# Nanobody variants against a Cupriavidus RelE/ParE family toxin

The starting design is a 118-residue nanobody (VHH) that finds no well-defined predicted position on its target, a type II toxin-antitoxin system RelE/ParE family toxin from Cupriavidus. All structures and binding effects here are computed, and none is measured.

Target sequence: MALRLKLRPAARGDADAAQDWYDDAAPGLGEAFTDELLSVLAFLAEHPSVGSRRYAHLLPDESLRVWSLDRFPFLVFYRVSGAVLDVVRILHERRDIVASLIAH

Starting design: QLQLVESGGGLVQAGGSLRLSCTASGSTSSMGWFRQGPGKEREFVASISWIRGRTYYADSVKGRFTISRDNAKNTLYLQMNSLKSEDTAVYYCAARPAGPGVSPSFHWGKGTRVTVSS

The two are predicted to dock like this:
Amino acid sequence: MALRLKLRPAARGDADAAQDWYDDAAPGLGEAFTDELLSVLAFLAEHPSVGSRRYAHLLPDESLRVWSLDRFPFLVFYRVSGAVLDVVRILHERRDIVASLIAH
Amino acid sequence: QLQLVESGGGLVQAGGSLRLSCTASGSTSSMGWFRQGPGKEREFVASISWIRGRTYYADSVKGRFTISRDNAKNTLYLQMNSLKSEDTAVYYCAARPAGPGVSPSFHWGKGTRVTVSS
Repeated sequence: MALRLKLRPAARGDADAAQDWYDDAAPGLGEAFTDELLSVLAFLAEHPSVGSRRYAHLLPDESLRVWSLDRFPFLVFYRVSGAVLDVVRILHERRDIVASLIAH
Repeated sequence: QLQLVESGGGLVQAGGSLRLSCTASGSTSSMGWFRQGPGKEREFVASISWIRGRTYYADSVKGRFTISRDNAKNTLYLQMNSLKSEDTAVYYCAARPAGPGVSPSFHWGKGTRVTVSS
């Protein structure tokens, strides 16, 4: 069955910022972004092994996986910790991914 | 209701190739292939997204299998090359319905059997 979803504070902030940006860009766009994001998170909780290991080396235990939204150019960075889908960040695909993930 | 019909399974020798097809009866957001070998759990093989065509592959098939989609025919394909005995399984087409309130779960086809002989 599906893993339990956990959004880290940074990931929640990422999602809120993206929704706000899209809300400002056009009516209904922030809602559309959030709808796809929630659908993807539920999908990943059910099928966590689908994510790419392209950035796995950026965490010491090499557990990091990444999955892209379809309509919106955002990446979900997550890892599996026991029965938990641990959502680390939600970043625009054009950002400096390495800098964003190792900041702090 | 979304229905998925697979075809293209069969018996093939190791090193050979096979192409699977899956036709969907309705709108989908993402589609993919899973497989279940004898006595094993169902495992992810490959997926492709609708709008941007992003593809994902399990490590065990990367470089050998290619997923593609013909949107005009509402059909998903899996080209399987360099087949190994370990690829023997029932292959299931999977799809998520498109639209508001989309379920997080895949809808599943009945499956098509692939047997790779040595």

Residues are numbered sequentially along each chain, without an antibody numbering scheme. Each variant makes one change to the working design, meaning the best design so far, and is compared with it.

Variant 1. Our model suggests that R54G hinders recognition of the target. The change removes a long, positively charged side chain from the binder's second hypervariable loop, CDR2, and makes the backbone more flexible. Neither version docks reliably, so contacts cannot explain the decline. The starting design remains the working design.

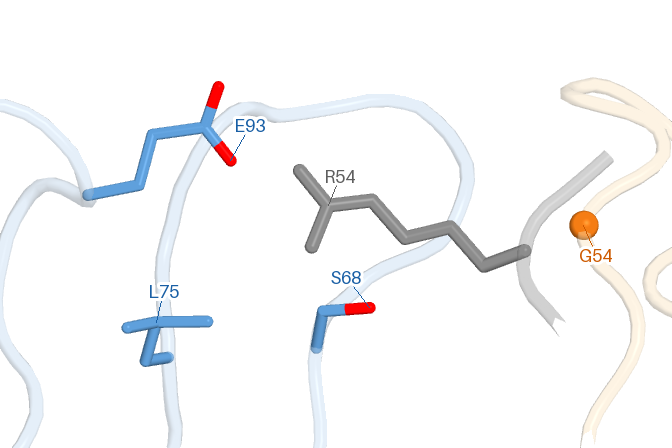
R54G near target S68, L75 and E93, with the old side chain in gray, the new one in orange and target residues in blue. Dashes in these pictures mark polar contacts in a single prediction; a bond that most other predictions lack is treated as absent in the text.

Variant 2. Should Y56R be adopted, the target is expected to be held more weakly. An aromatic ring at the far end of CDR2 gives way to a flexible, charged chain. The binder's placement is uncertain both before and after, which leaves the cause open, and Y56 stays.

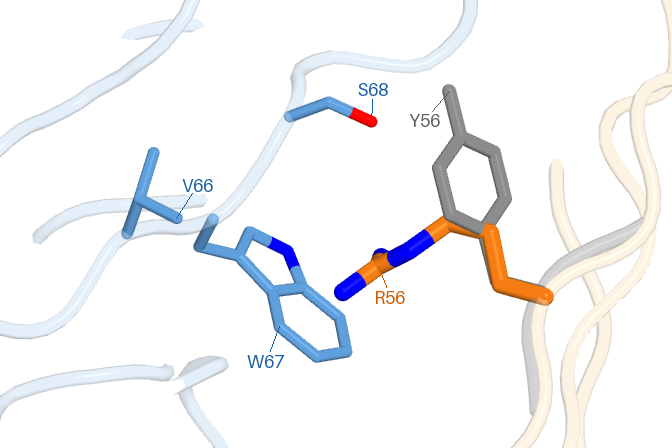
Y56R near target V66, W67 and S68, with the old binder laid onto the new pose.

Variant 3. W50K may render the binder far more potent than the working design in predicted binding. With tryptophan at this CDR2 position the binder has no settled placement. With lysine it has one, and the backbone of K50 hydrogen bonds to D70 in a target loop. Since that bond does not involve the lysine side chain, the gain may come from removing a bulky ring that kept CDR2 from seating, perhaps helped by a positive charge near the acidic D70. W50K is carried forward.

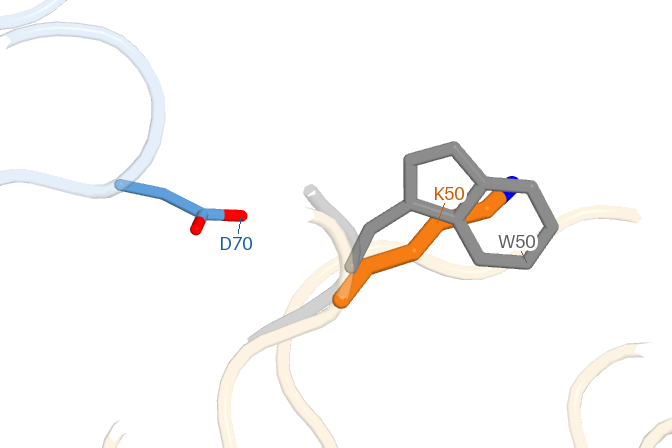
W50K shown with target D70.

Variant 4. From what the model says, S49K likely diminishes binding a great deal. In the working design, binder S49 in CDR2 rests against target D70 and hydrogen bonds to it, but with lysine the complex is no longer well defined. Although lysine could in principle pair with aspartate, it is probably too long for a spot where serine already touches the target. The binder keeps S49.

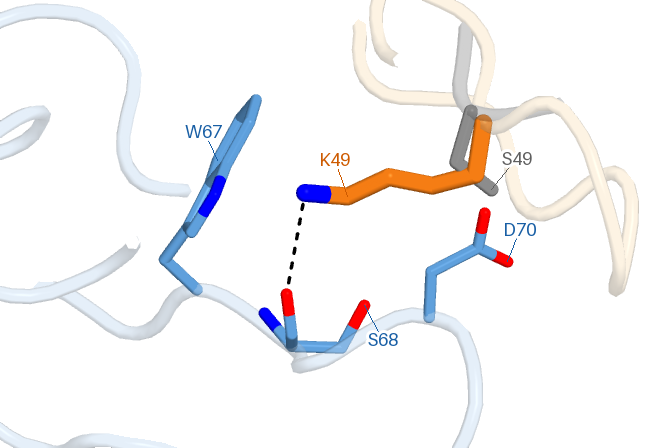
S49K beside target W67, S68 and D70.

Variant 5. Engineered into the working design, S49R is predicted to loosen binding sharply. The hydroxyl that suits the short approach to target D70 is replaced by a large guanidinium group on a long chain, and no dependable docking remains. As with lysine, a complementary charge does not seem to make up for the lost fit. The change is dropped.

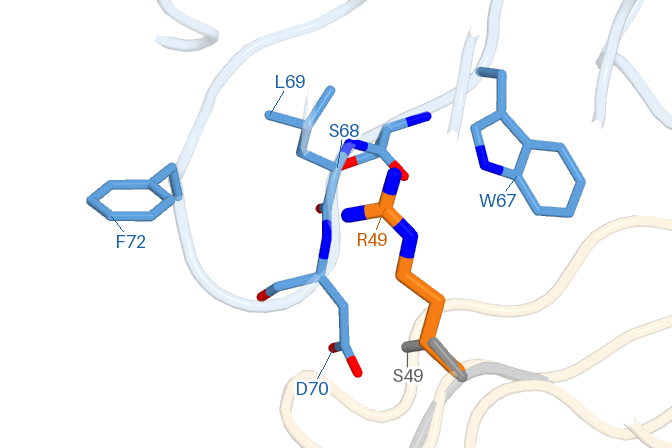
S49R with target W67, S68, L69, D70 and F72, the variant laid onto the earlier design's pose.

Variant 6. Our model suggests that S49T greatly hinders recognition of the target. Threonine keeps a hydroxyl and adds only a methyl group, yet the binder loses its defined position. The close contact between serine and target D70 may leave no room for a branch, or the branch may turn the hydroxyl away. Serine is retained.

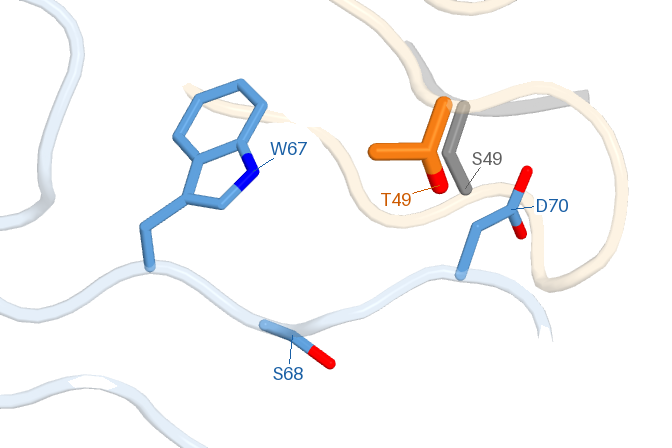
S49T alongside target W67, S68 and D70.

Variant 7. Should R52I be adopted, the predicted hold on the target will be much weaker. Binder R52, also in CDR2, forms a salt bridge with target E93 and hydrogen bonds to target S68 and the backbone of L69, D70 and F72. It also lies against target D70 and P73, while its own backbone bonds to D70. Isoleucine has no polar side-chain group to sustain this network, which probably explains why the variant cannot be placed reliably. R52 stays.

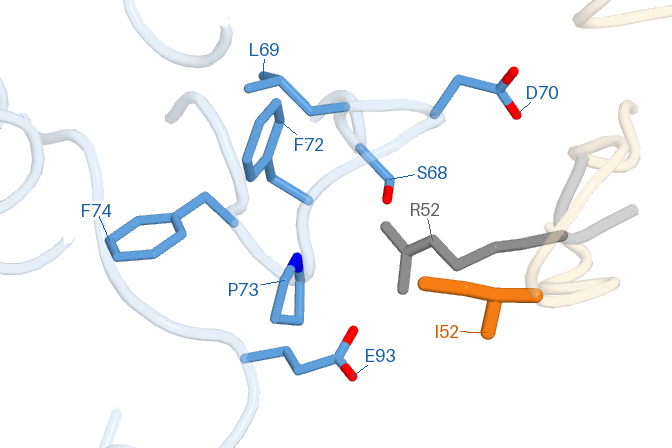
R52I among target residues including S68, D70, P73 and E93.

Variant 8. R52M may leave the binder far less potent than the working design in computed binding. Methionine preserves much of arginine's length and flexibility, but it can neither pair with target E93 nor donate side-chain hydrogen bonds to the target loop. The docking becomes uncertain, suggesting that reach alone is insufficient. The working design is unchanged.

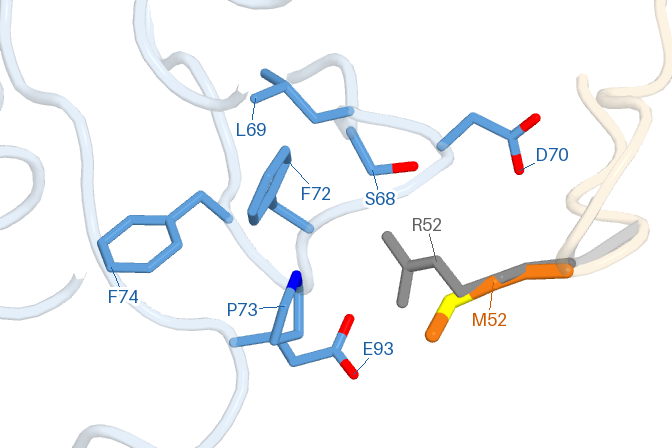
R52M with the target loop around D70 and P73, together with target S68 and E93.

Variant 9. From what the model says, S49M likely causes a large loss of binding. Methionine gives up serine's hydrogen bond to target D70 and adds bulk, and the binder has no clear seat. Charged, polar and nonpolar replacements have now all fared badly here. All are larger than serine, so limited space is the simplest inference, and S49 is kept.

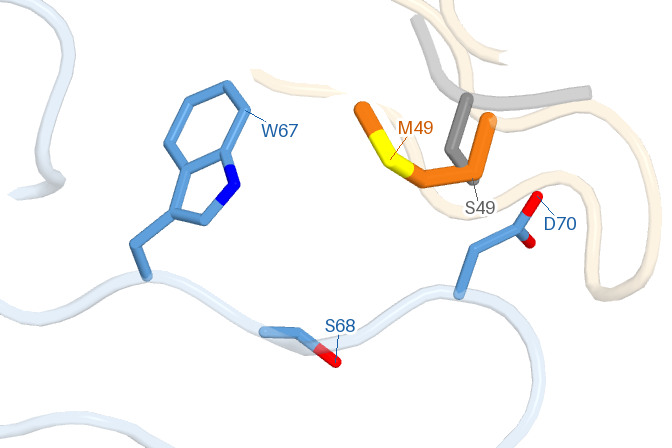
S49M next to target W67, S68 and D70.

Variant 10. Engineered into the working design, F106T loosens modelled binding. Binder F106, in CDR3, lies against target F43 on a helix and H47 in the loop just beyond, whereas threonine only grazes F43. Elsewhere, binder R96 gains a hydrogen bond to the backbone of target S39, and binder W108 comes to rest on H47. However, the salt bridge from binder D59 to target R53 and the hydrogen bond from binder S105 to target E46 both disappear. The new contacts apparently do not make up for these losses and the missing ring, so F106 stays.

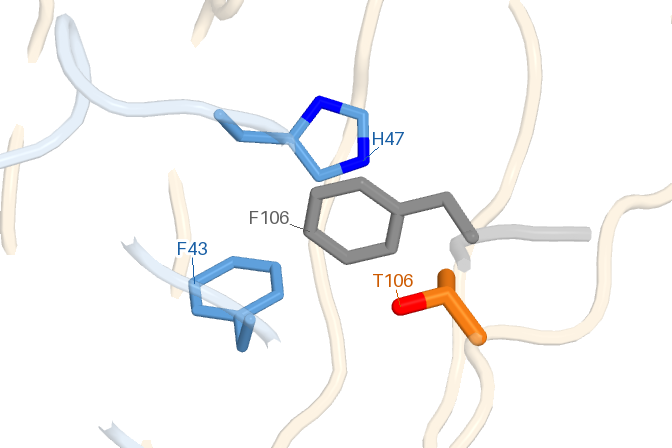
F106T shown with target F43 and H47.

Variant 11. Our model suggests that R52N severely hinders recognition of the target. Asparagine can form hydrogen bonds, but it is short and neutral, and is unlikely to span the target loop and E93 as arginine does. No trustworthy arrangement of the complex emerges, and the change is set aside.

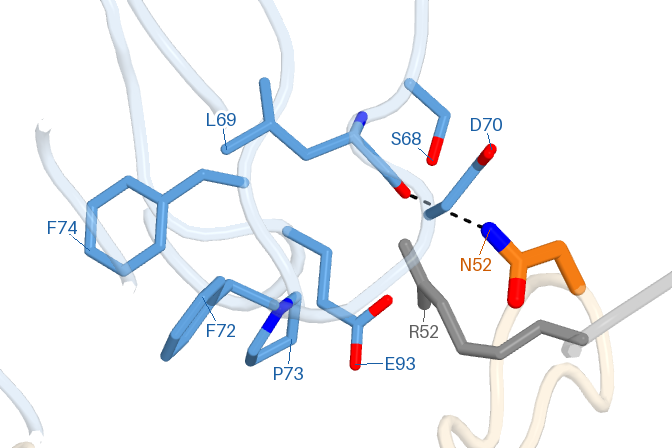
R52N near target residues including S68, L69, D70 and E93.

Variant 12. Should S47L be adopted, the target is predicted to be held more tightly. Binder S47, on the strand leading into CDR2, makes only marginal contact with target W67. Leucine sits against both W67, on a target strand, and V50, in a helical stretch of the target. A larger nonpolar side chain plausibly covers hydrophobic surface that serine leaves open. S47L joins W50K in the working design.

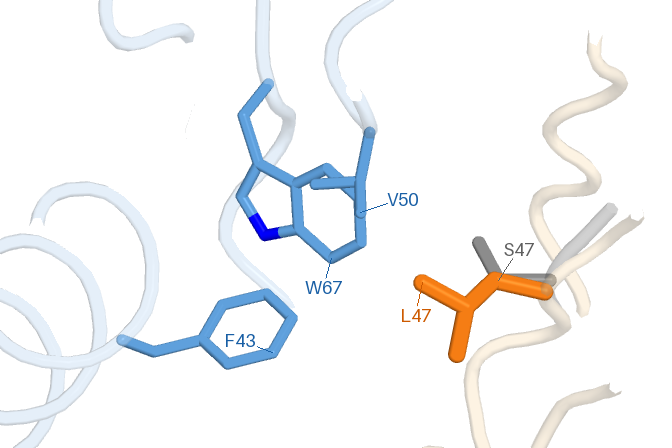
S47L beside target F43, V50 and W67.

Variant 13. R52G may make the binder much less potent than the working design, by the model's estimate. With L47 in place, binder R52 still pairs with target E93, bonds to target S68 and the backbone of L69 and F72, and leans on D70 and P73. Glycine removes the whole side chain and may also slacken CDR2. The binder's position becomes indeterminate, and arginine is retained.

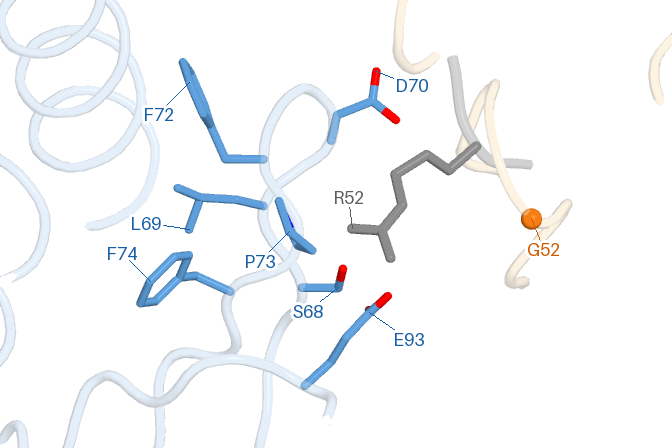
R52G with target residues including S68, L69, F72 and E93.

Variant 14. From what the model says, V102A likely enhances binding. Neither valine nor alanine at this CDR3 position makes lasting contact with the target, so the contacts do not explain the gain. An effect on the loop's own shape is possible but unproven. V102A is carried forward with S47L and W50K.

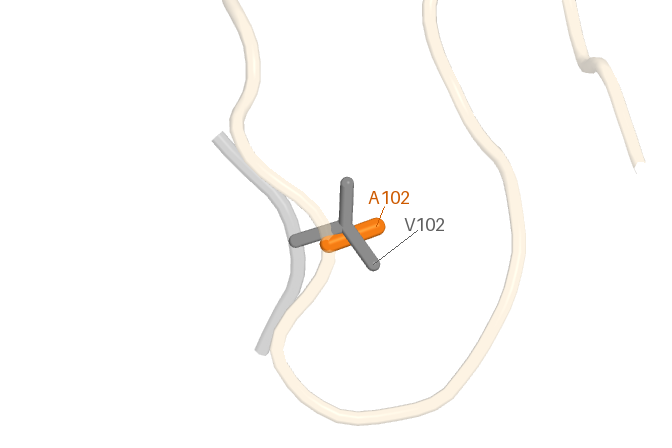
V102A, with no target residue close enough to be drawn.

Variant 15. Engineered into the current working design, Y56R is predicted to loosen binding drastically. Unlike in variant 2, the tyrosine now has a defined role: it lies against target G51, S52 and W67 and hydrogen bonds to the backbone of target S68. With arginine, the binder no longer docks convincingly. This surface seems to suit a flat ring with a polar tip better than a mobile cation, and Y56 stays.

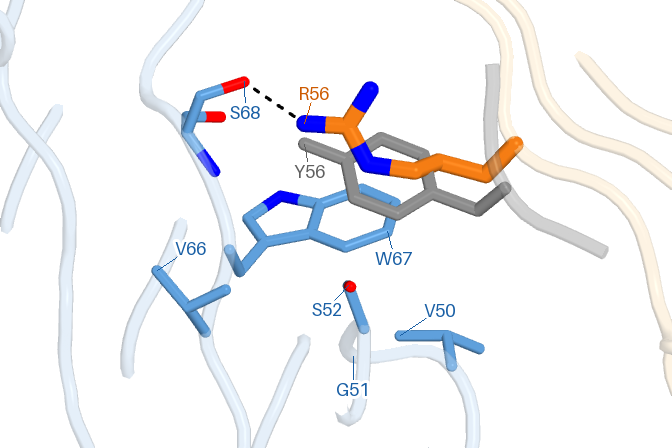
Y56R among target residues including G51, S52, W67 and S68.

Variant 16. Should R52G be adopted now that A102 is present, the target is again expected to be held far more weakly. The arginine's salt bridge to target E93 and its bonds to target S68 and the backbone of L69 and D70 give way to an unresolved complex. The change in CDR3 does not appear to lessen the dependence on R52, which is kept.

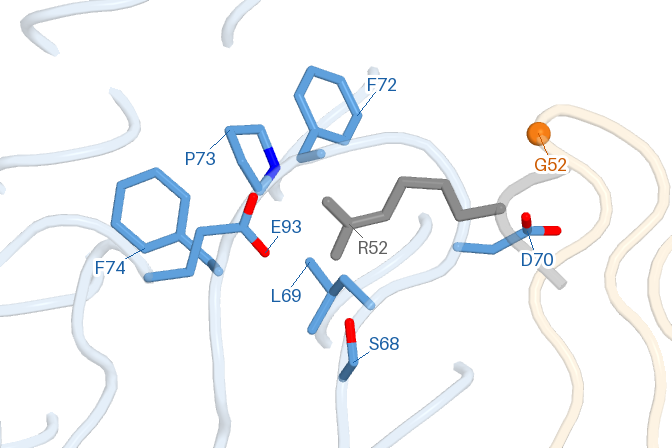
R52G near target residues including S68, L69, D70 and E93.

Variant 17. R52Y may render the binder far less potent than the working design in modelled binding. Tyrosine offers size and a hydroxyl, but has neither a positive charge for target E93 nor several donors for the target backbone, and no reliable placement results. Taken together, the replacements suggest that this position needs arginine's combination of reach, charge and hydrogen bonding. The change is dropped.

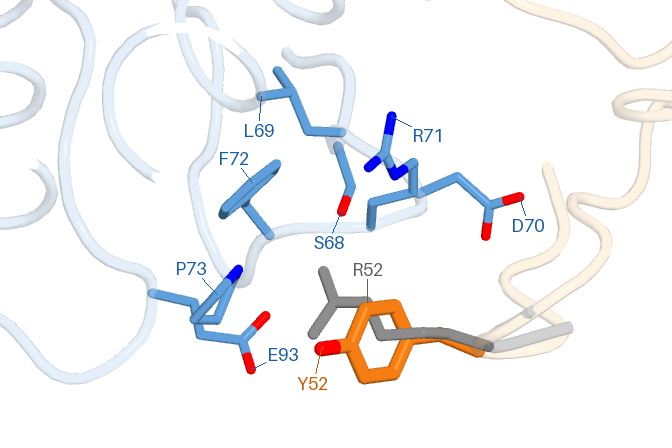
R52Y with the target stretch from S68 to P73 and target E93.

Variant 18. From what the model says, I51Y likely diminishes binding by a wide margin. Binder I51, in CDR2, nestles against target D70 and R71, and its backbone hydrogen bonds to D70. With tyrosine the docking is uncertain, perhaps because the larger ring pushes this stretch of backbone away from the target loop. I51 is retained.

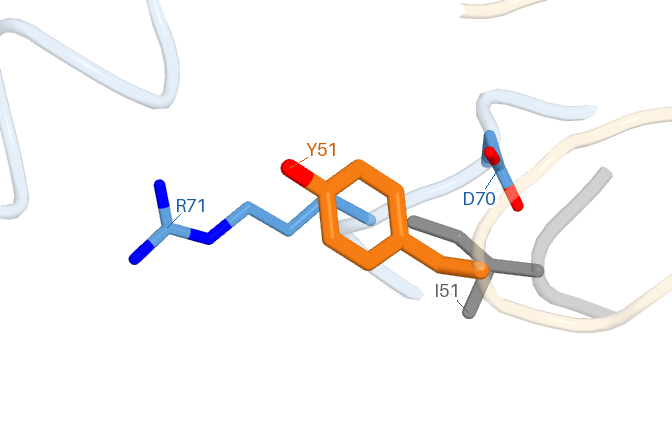
I51Y beside target D70 and R71.

The best design overall is variant 14, which carries S47L, W50K and V102A. It ranks far above the starting design and has a confidently predicted interface.

Final design: QLQLVESGGGLVQAGGSLRLSCTASGSTSSMGWFRQGPGKEREFVALISKIRGRTYYADSVKGRFTISRDNAKNTLYLQMNSLKSEDTAVYYCAARPAGPGASPSFHWGKGTRVTVSS

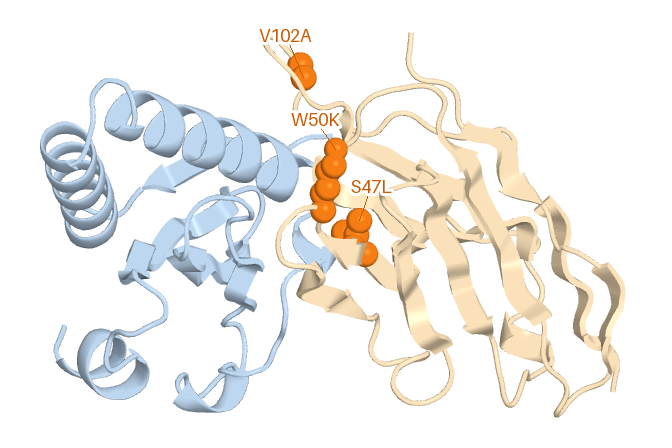
The whole final complex, with the target in pale blue, the binder in pale orange and the side chains that differ from the start as orange spheres.

The predictions favor a binder that fits CDR2 closely against the target loop around D70. That means a small serine at binder position 49, lysine rather than tryptophan at 50, isoleucine rather than tyrosine at 51, and arginine at 52 to reach target S68, the loop backbone and E93. The backbones of binder residues 50 to 52 all bond to D70, and binder R54 also forms a salt bridge with E93.

Beside this polar center, the predictions favor nonpolar and aromatic side chains: binder L47 on target V50 and W67, binder Y56 on target G51, S52 and W67, and binder F106 on target F43 and H47. Alanine is preferred to valine at binder position 102, for no evident contact reason. Binder D59, R96 and S105 add polar links to target R53, S39 and E46 respectively, though no variant changes them. The changes to avoid are enlarging binder S49, even to threonine, placing a bulky ring at 50 or 51, replacing R52, stripping the side chain from R54, and giving up the rings of Y56 and F106.